The target is a tetratricopeptide repeat family protein from Synechococcales, or possibly a single domain of it. Its binding site spans helical surfaces and neighbouring loops, and the binder is a nanobody of 122 residues. Every structure and outcome here is a computational prediction, and none comes from an assay.

Target sequence: MKASSCLEDLNLQRLDKALDHCNAVVVSHPGNPVPLTDRSLIQTLMGRDEEACADVSQALSLLKDQNKSRDPLLEHELDVRQQSCKQRDTMAGNG

Starting nanobody, numbered sequentially rather than by an antibody scheme: QVQLQESGGGLVQAGGSLRLSCAASGNVTGIRSAGWYRQAPGKERELVAGIFAGGLTDYADSVKGRFTISRDNAKNTVYLQMNSLKPEDTAVYYCAVRPRNDDDDVNTPTYWGQGTQVTVSS

In silico complex, binder last:
Amino acid sequence: MKASSCLEDLNLQRLDKALDHCNAVVVSHPGNPVPLTDRSLIQTLMGRDEEACADVSQALSLLKDQNKSRDPLLEHELDVRQQSCKQRDTMAGNG
Amino acid sequence: QVQLQESGGGLVQAGGSLRLSCAASGNVTGIRSAGWYRQAPGKERELVAGIFAGGLTDYADSVKGRFTISRDNAKNTVYLQMNSLKPEDTAVYYCAVRPRNDDDDVNTPTYWGQGTQVTVSS
């Protein structure tokens, strides 16, 4: 099961199936931030914003544990997704 | 191995437009994410525009509304449309690509182009 397979057959009409597949990918690759990043997209499309933001946070933690990232593009993607999470928290009125 | 070839740079007058292209070739079956970075003399390399999984995009504040990143998945090519160019946009522009060719390797790299010069004159 490839670490990048979460989005291979993404179908907006079958997001539950995509999530089930990506859950298995995440379990199979526990140190890899990529399937977490991809799962966060699936969860966002399903309206599961809290779960998506938890995956973003976990993926960022994994990148930091591997020293300064040698993958600035993935880090930047995660930073953008994390900023969206912070904005949603503020708009929920508890800021 | 993945090779990136940038094109479309050059000299242009202020207010003009350029379109940068970045074609990925070699062992590549698709582009997961891509970005354009730039480096002016004496400055650090900075992200200009990124396009990420699901079509999410981000832009540096200094280029918002003037630059547009896009991609053509059939050609494995990323573009940066640059409008209303200013002398401050003068820099070497680098393409960065993360391909979809993942195995179980957590260290799949981001590939970088050699850079293309953009010079905006007054």

At the start, R32 in CDR1 forms salt bridges with the target's D38 and E77, CDR2 lies along the target helix running from L73 to R81, and R98 in CDR3 pairs with the target's D71. Each round mutates the binder and is compared with the best design so far, the incumbent.

What does R32Y/L56F do, when R32 holds those salt bridges and L56 rests against the target's V80 and R81? The predicted effect is neutral, and the starting design stays. Y32 lies against the target's V34 and hydrogen-bonds to its D38, perhaps compensating for the lost charge pairing, while F56 only grazes the target's V80.

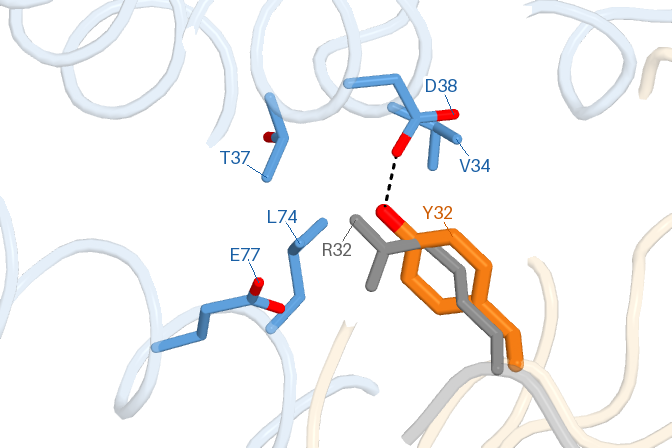
R32Y beside V34, D38 and E77, with the old side chain gray, the new one orange and target residues blue. Throughout, dashed lines are the polar contacts of just the one model drawn; the text follows the consensus of the predictions, so the two can differ.

How about F52Y/G54F, where F52 lies across the target's L73, H76 and E77, and G54 just brushes its L41? This is expected to be a weaker binder. F54 reaches the target's L41 and L45, but Y52 keeps only E77, and the binder's A53 loses its backbone hydrogen bond to the target's R81. The added bulk may displace CDR2.

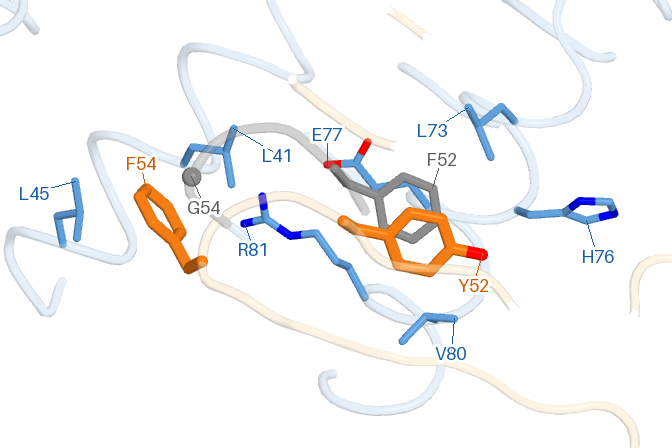
F52Y/G54F with the target's L41, L45, L73, H76 and E77.

What follows from A53S/N101D, given that the backbone of A53 bonds to the target's R81 and N101 has no lasting contact? The predicted effect is positive, and both mutations enter the incumbent. S53 keeps the backbone bond, and D101 makes backbone hydrogen bonds with the target's S4. A hydroxyl plausibly suits the charged surroundings of position 53, though either mutation could be responsible.

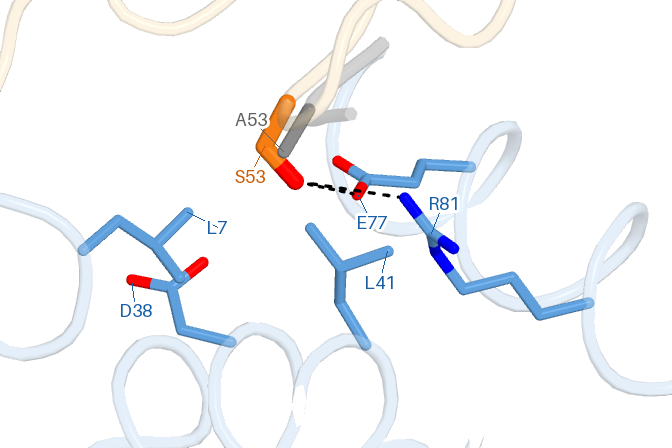
A53S near the target's D38, E77 and R81.

Where does F52N/N107L lead, with F52 on the target's L73, H76 and E77, and N107 skimming its N32, Q66 and R70? A much weaker binder is expected. No reliable pose emerges, so there are no contacts to interpret. Losing an aromatic ring from the helix face is a reasonable suspicion, but no more.

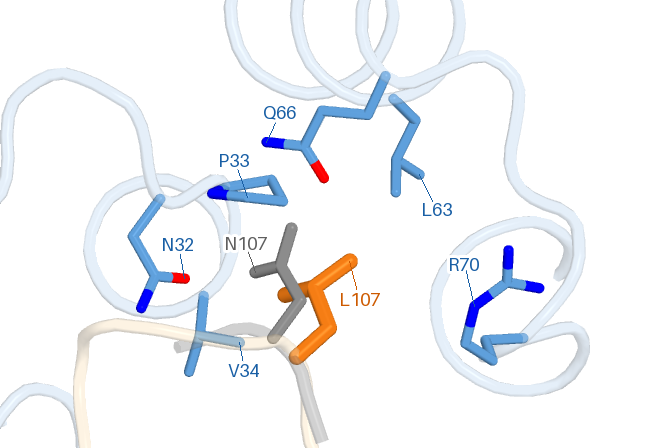
N107L near the target's N32, Q66 and R70.

And A96K/T108Y, where A96 hardly meets the target's L73 and T108 hardly meets its D71? This is expected to be a stronger binder, and it becomes the incumbent, carrying A53S/N101D along. K96 lies against the target's P72 and L73, and Y108 against its A3, S4 and V34. The binder's R98 also trades the target's L73 for V34, and its D105 and V106 gain contacts with the target's K2 and N32, respectively. Lysine's hydrocarbon stem and tyrosine's ring probably cover surface that the shorter residues left open.

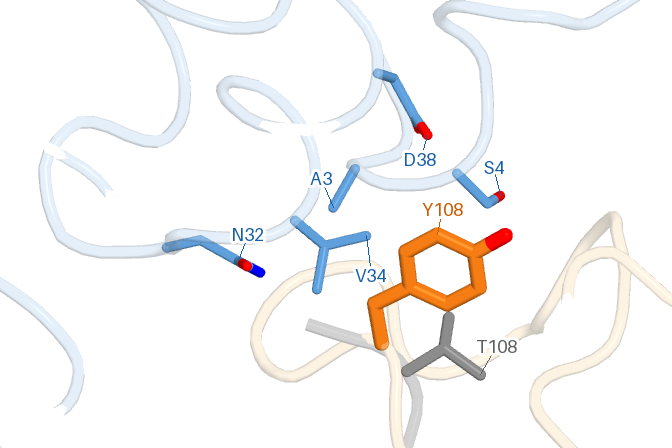
T108Y with the target's A3, S4 and V34, the old binder overlaid on the new pose.

What happens with R100Q/D103Q, when R100 brushes the target's S4 and D103 forms a salt bridge with its K2? The predicted effect is negative. Q100 gains a backbone bond with the target's S5, but neutral Q103 merely rests on K2. The binder's D101 also ends up near the target's E8, so lost attraction and new repulsion may both contribute.

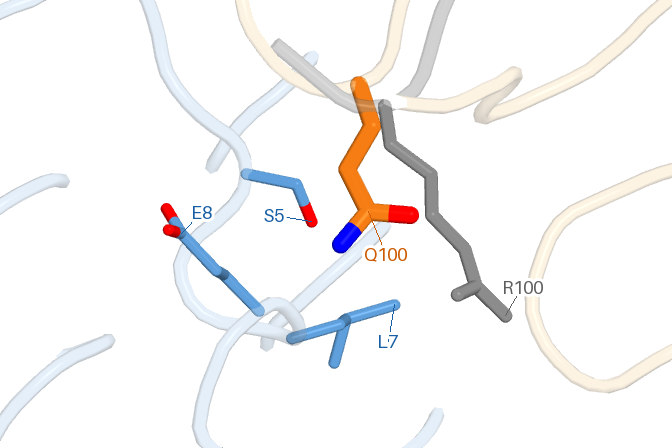
R100Q beside the target's S5, L7 and E8.

Now take S33N/D105Q: what comes of changing S33, which touches the target's L73, and D105, which meets its K2 and bonds through the backbone to its H29? The prediction is for a far weaker binder. N33 adds hydrogen bonds to the target's L73 backbone and E77, but Q105 makes no lasting contact, and the binder's V106 loses its bond to the target's N32. The new bonds apparently cannot offset a disturbed CDR3.

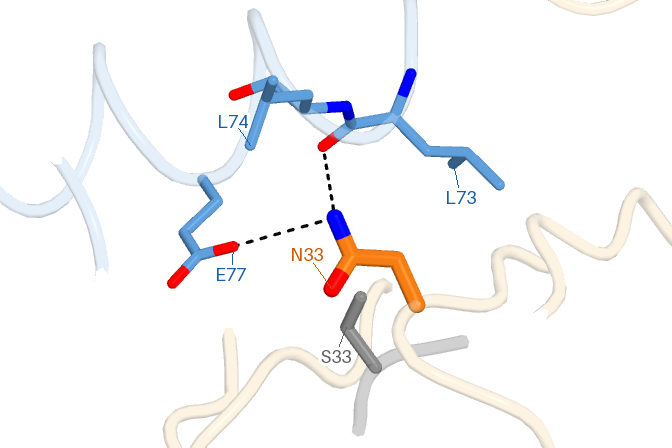
S33N with the target's L73, L74 and E77.

How does L56S/T110N fare, with L56 against the target's V80 and R81 and T110 against its L73? The predicted effect is strongly negative. N110 hydrogen-bonds to the target's D71, while S56 leaves the interface and the binder's S53 loses its backbone bond to the target's R81. Both mutations give up nonpolar contact with the helix, a likely cost.

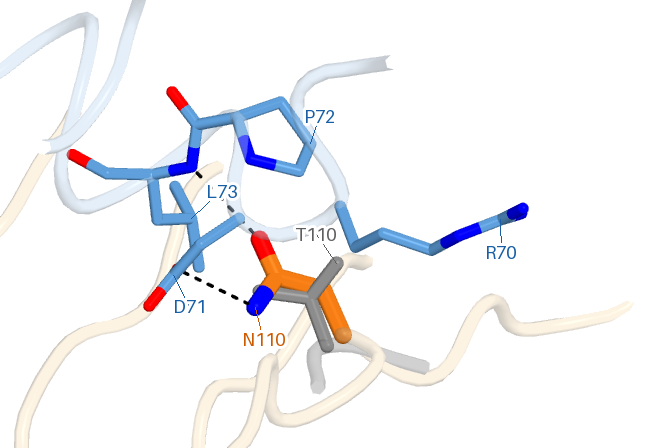
T110N with the target's D71, P72 and L73, the old binder overlaid on the new pose.

What of G35A/R98K, where G35 grazes the target's L73, and R98 lies on its V34 while pairing with its D71? A much weaker binder is predicted. A35 still only grazes L73, and K98 keeps the salt bridge but moves from V34 to L73. Arginine's broad, flat tip may matter beyond its charge, or the added methyl at 35 may crowd the binder itself.

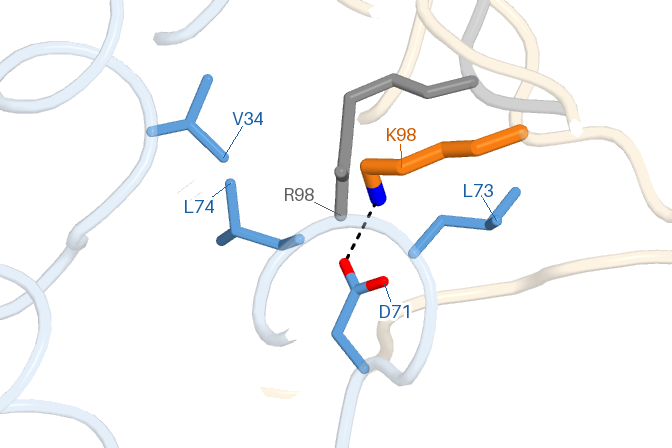
R98K among the target's V34, D71, L73 and L74.

By now S53 hydrogen-bonds to the target's E77 and R81, and D58 bonds to its H76 while touching V80, so what does S53G/D58E do? Its predicted effect is negative. G53 bonds to E77 and R81 through the backbone alone, and E58 keeps only V80. Short polar side chains seem to fit here, since glycine offers no hydroxyl and glutamate may overshoot the histidine.

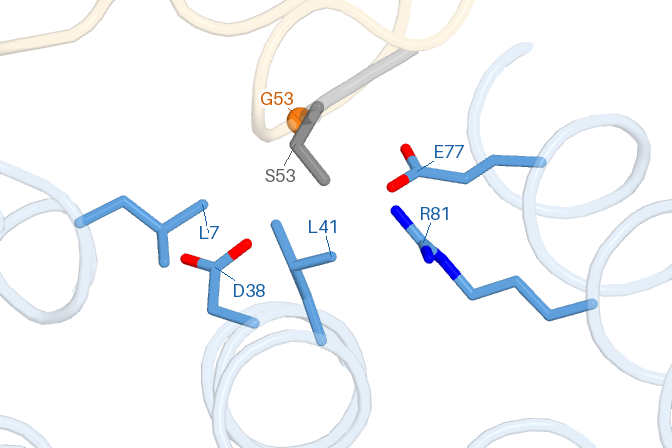
S53G near the target's D38, E77 and R81.

Suppose we make R98L/V106T, with R98 on the target's V34 and D71, and the V106 backbone bonded to its N32: what then? We expect a far weaker binder. L98 only skims the target's V34 and L73, T106 loses its hold, and the binder's Y108 slips off the target's A3 and S4. The binder's K96 takes over the salt bridge with D71, which suggests that the charge pair alone is insufficient.

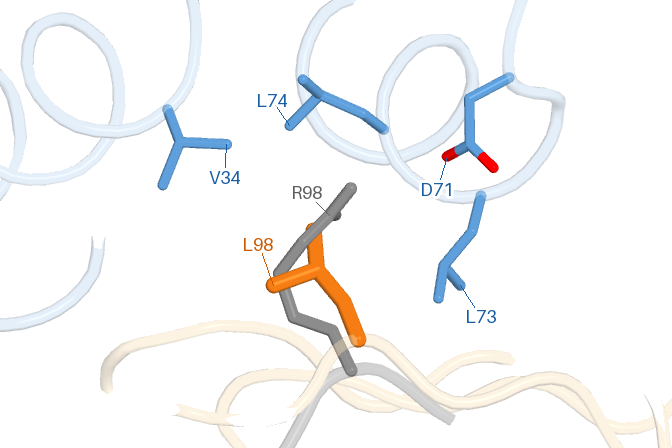
R98L among the target's V34, D71, L73 and L74.

What is the result of S53P/K96T, given the bonds from S53 to the target's E77 and R81, and K96 resting on its P72 and L73? The predicted effect is negative. P53 touches the target's L7 and keeps the backbone bond to R81, but has no hydroxyl to offer. T96 reaches only L73. Lost hydrogen bonding and shorter reach are both plausible causes.

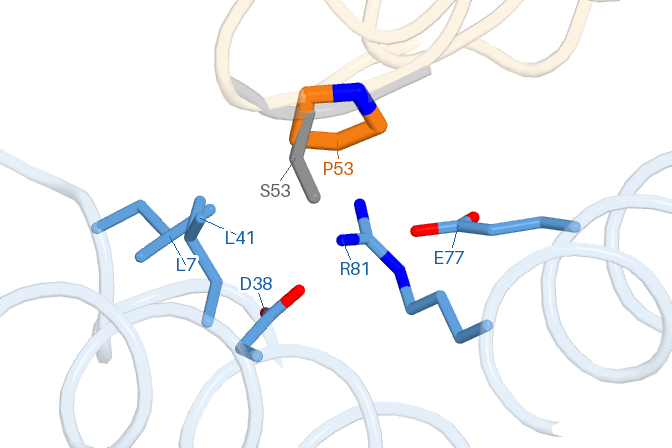
S53P near the target's L7, E77 and R81.

And G35A/D102R, where G35 lightly meets the target's L73 and D102 its K2 and S4? This is expected to be a much weaker binder. A35 gains nothing and R102 finds no stable partner. The binder's R32 and S53 both lose the target's E77, and its D104 approaches the like-charged target E8. Reversing a charge may rearrange CDR3, although G35A is again a suspect.

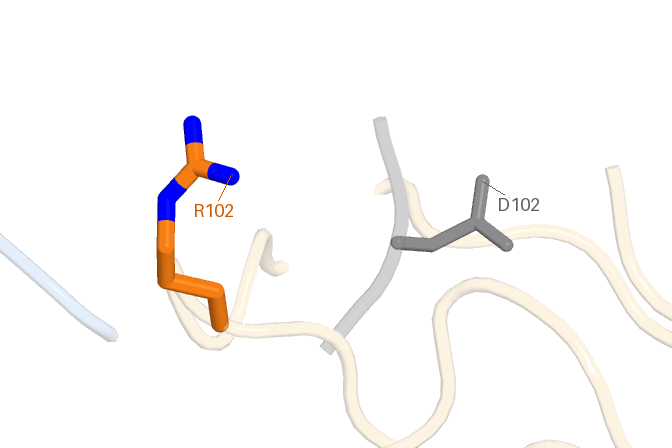
D102R, with the old binder overlaid on the new pose and no target residue close enough to draw.

What does A34L/D102Y bring, when A34 scarcely reaches the target's L73 and D102 scarcely reaches its K2 and S4? The effect is predicted to be strongly negative. L34 remains marginal, while Y102 settles among the target's A3, S4, S5, V25, V34 and P35 and hydrogen-bonds to its C6 backbone and D38. However, the pose shifts, and the binder's S53 loses its side-chain bonds. A well-surrounded residue may be of little use if the rest of the interface has to move.

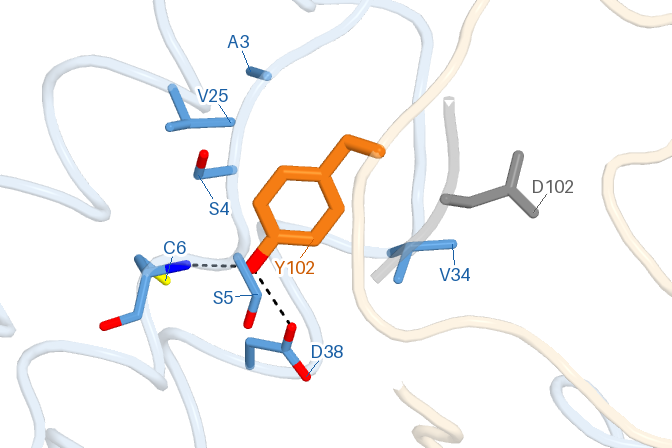
D102Y with the target's A3, S4, C6, V34 and D38, the old binder overlaid on the new pose.

How do things go with D58T/R98Y, where D58 engages the target's H76 and V80, and R98 its V34 and D71? The expected result is a far weaker binder. T58 keeps only V80, and Y98 merely brushes the target's V34, L73 and L74. Removing polar anchors from both CDR2 and CDR3 probably explains the drop.

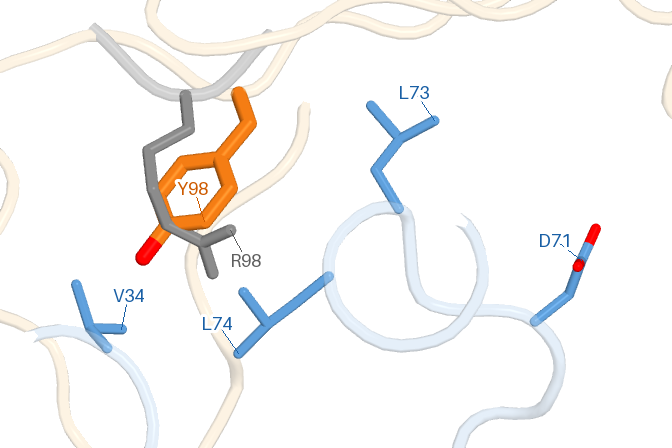
R98Y among the target's V34, D71, L73 and L74.

What about K96A/R98L, with K96 on the target's P72 and L73, and R98 on its V34 and D71? Here the predicted effect is large and negative. A96 retains only L73, and L98 makes glancing contacts. The binder's T110 gains a hydrogen bond to the target's D71, but that seems a poor substitute when neither position offers a positive charge.

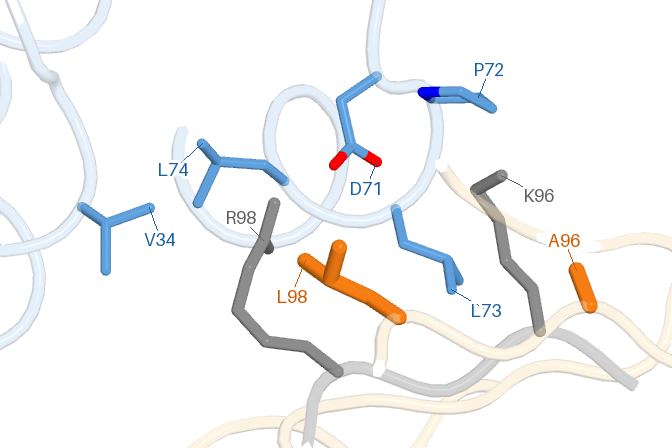
K96A/R98L with the target's V34, D71, P72 and L73.

What comes of S33A/K96P, when both old residues touch the target's L73 and K96 also covers its P72? A much weaker binder is expected. A33 keeps its contact, but P96 hardly reaches L73, and the binder's R98, D105 and V106 each lose a contact. Proline may distort the strand leading into CDR3, though the missing serine hydroxyl could matter too.

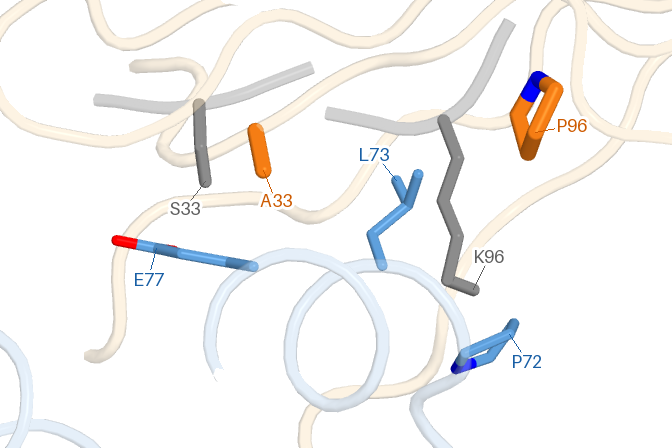
S33A/K96P with the target's P72, L73 and E77.

And what does R98S/Y108T do, with R98 on the target's V34 and D71, and Y108 on its A3, S4 and V34? The predicted effect is sharply negative. S98 still hydrogen-bonds to D71, but the salt bridge is gone and T108 has no lasting contact. Neither small residue covers V34, which likely adds to the loss.

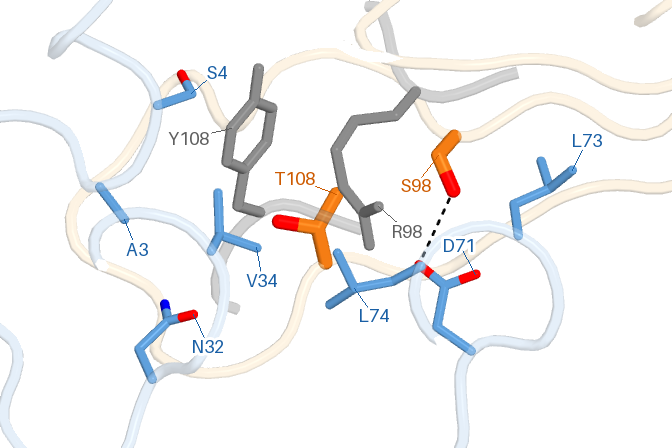
R98S/Y108T with the target's A3, S4, V34 and D71.

The best design overall is therefore the incumbent from round five, A53S/A96K/N101D/T108Y. It has a confidently modelled interface and is expected to be a much stronger binder than the start.

Final sequence: QVQLQESGGGLVQAGGSLRLSCAASGNVTGIRSAGWYRQAPGKERELVAGIFSGGLTDYADSVKGRFTISRDNAKNTVYLQMNSLKPEDTAVYYCKVRPRDDDDDVNYPTYWGQGTQVTVSS

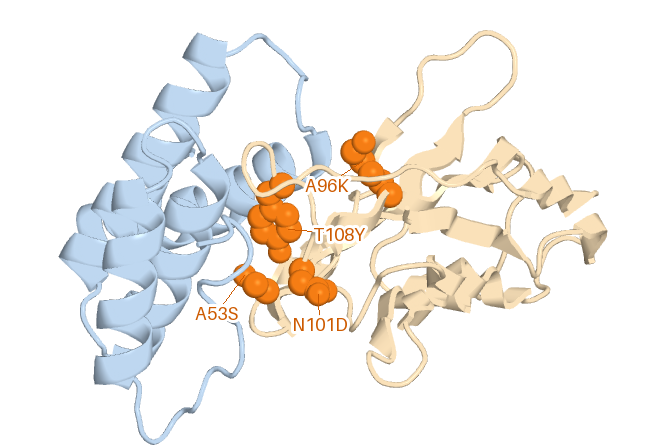
The final complex, with the target pale blue, the binder pale orange and side chains that differ from the start as orange spheres.

So what does this target want from a binder? Since mutations came in pairs, the reading of any one position is an inference. In CDR3, the predictions favor arginine at 98, pairing with the target's D71 while covering its V34, and every design that replaced it fell far behind, even with lysine. They also favor a long side chain at 96, lysine over the target's P72 and L73, and an aromatic at 108, tyrosine against its A3, S4 and V34. The binder's acidic D103 and D105 suit the target's K2.

Along the target's helix, the predictions favor phenylalanine at binder position 52, serine at 53 for the target's E77 and R81, a hydrophobic residue at 56 for its V80, and aspartate at 58 for its H76. The binder's R32 complements the target's D38 and E77, though tyrosine appears tolerated there. The predictions lean against added bulk at binder positions 34, 35, 54 and 102, proline at 53 or 96, acidic residues drifting toward the target's E8, and new contacts that come at the expense of the established anchors.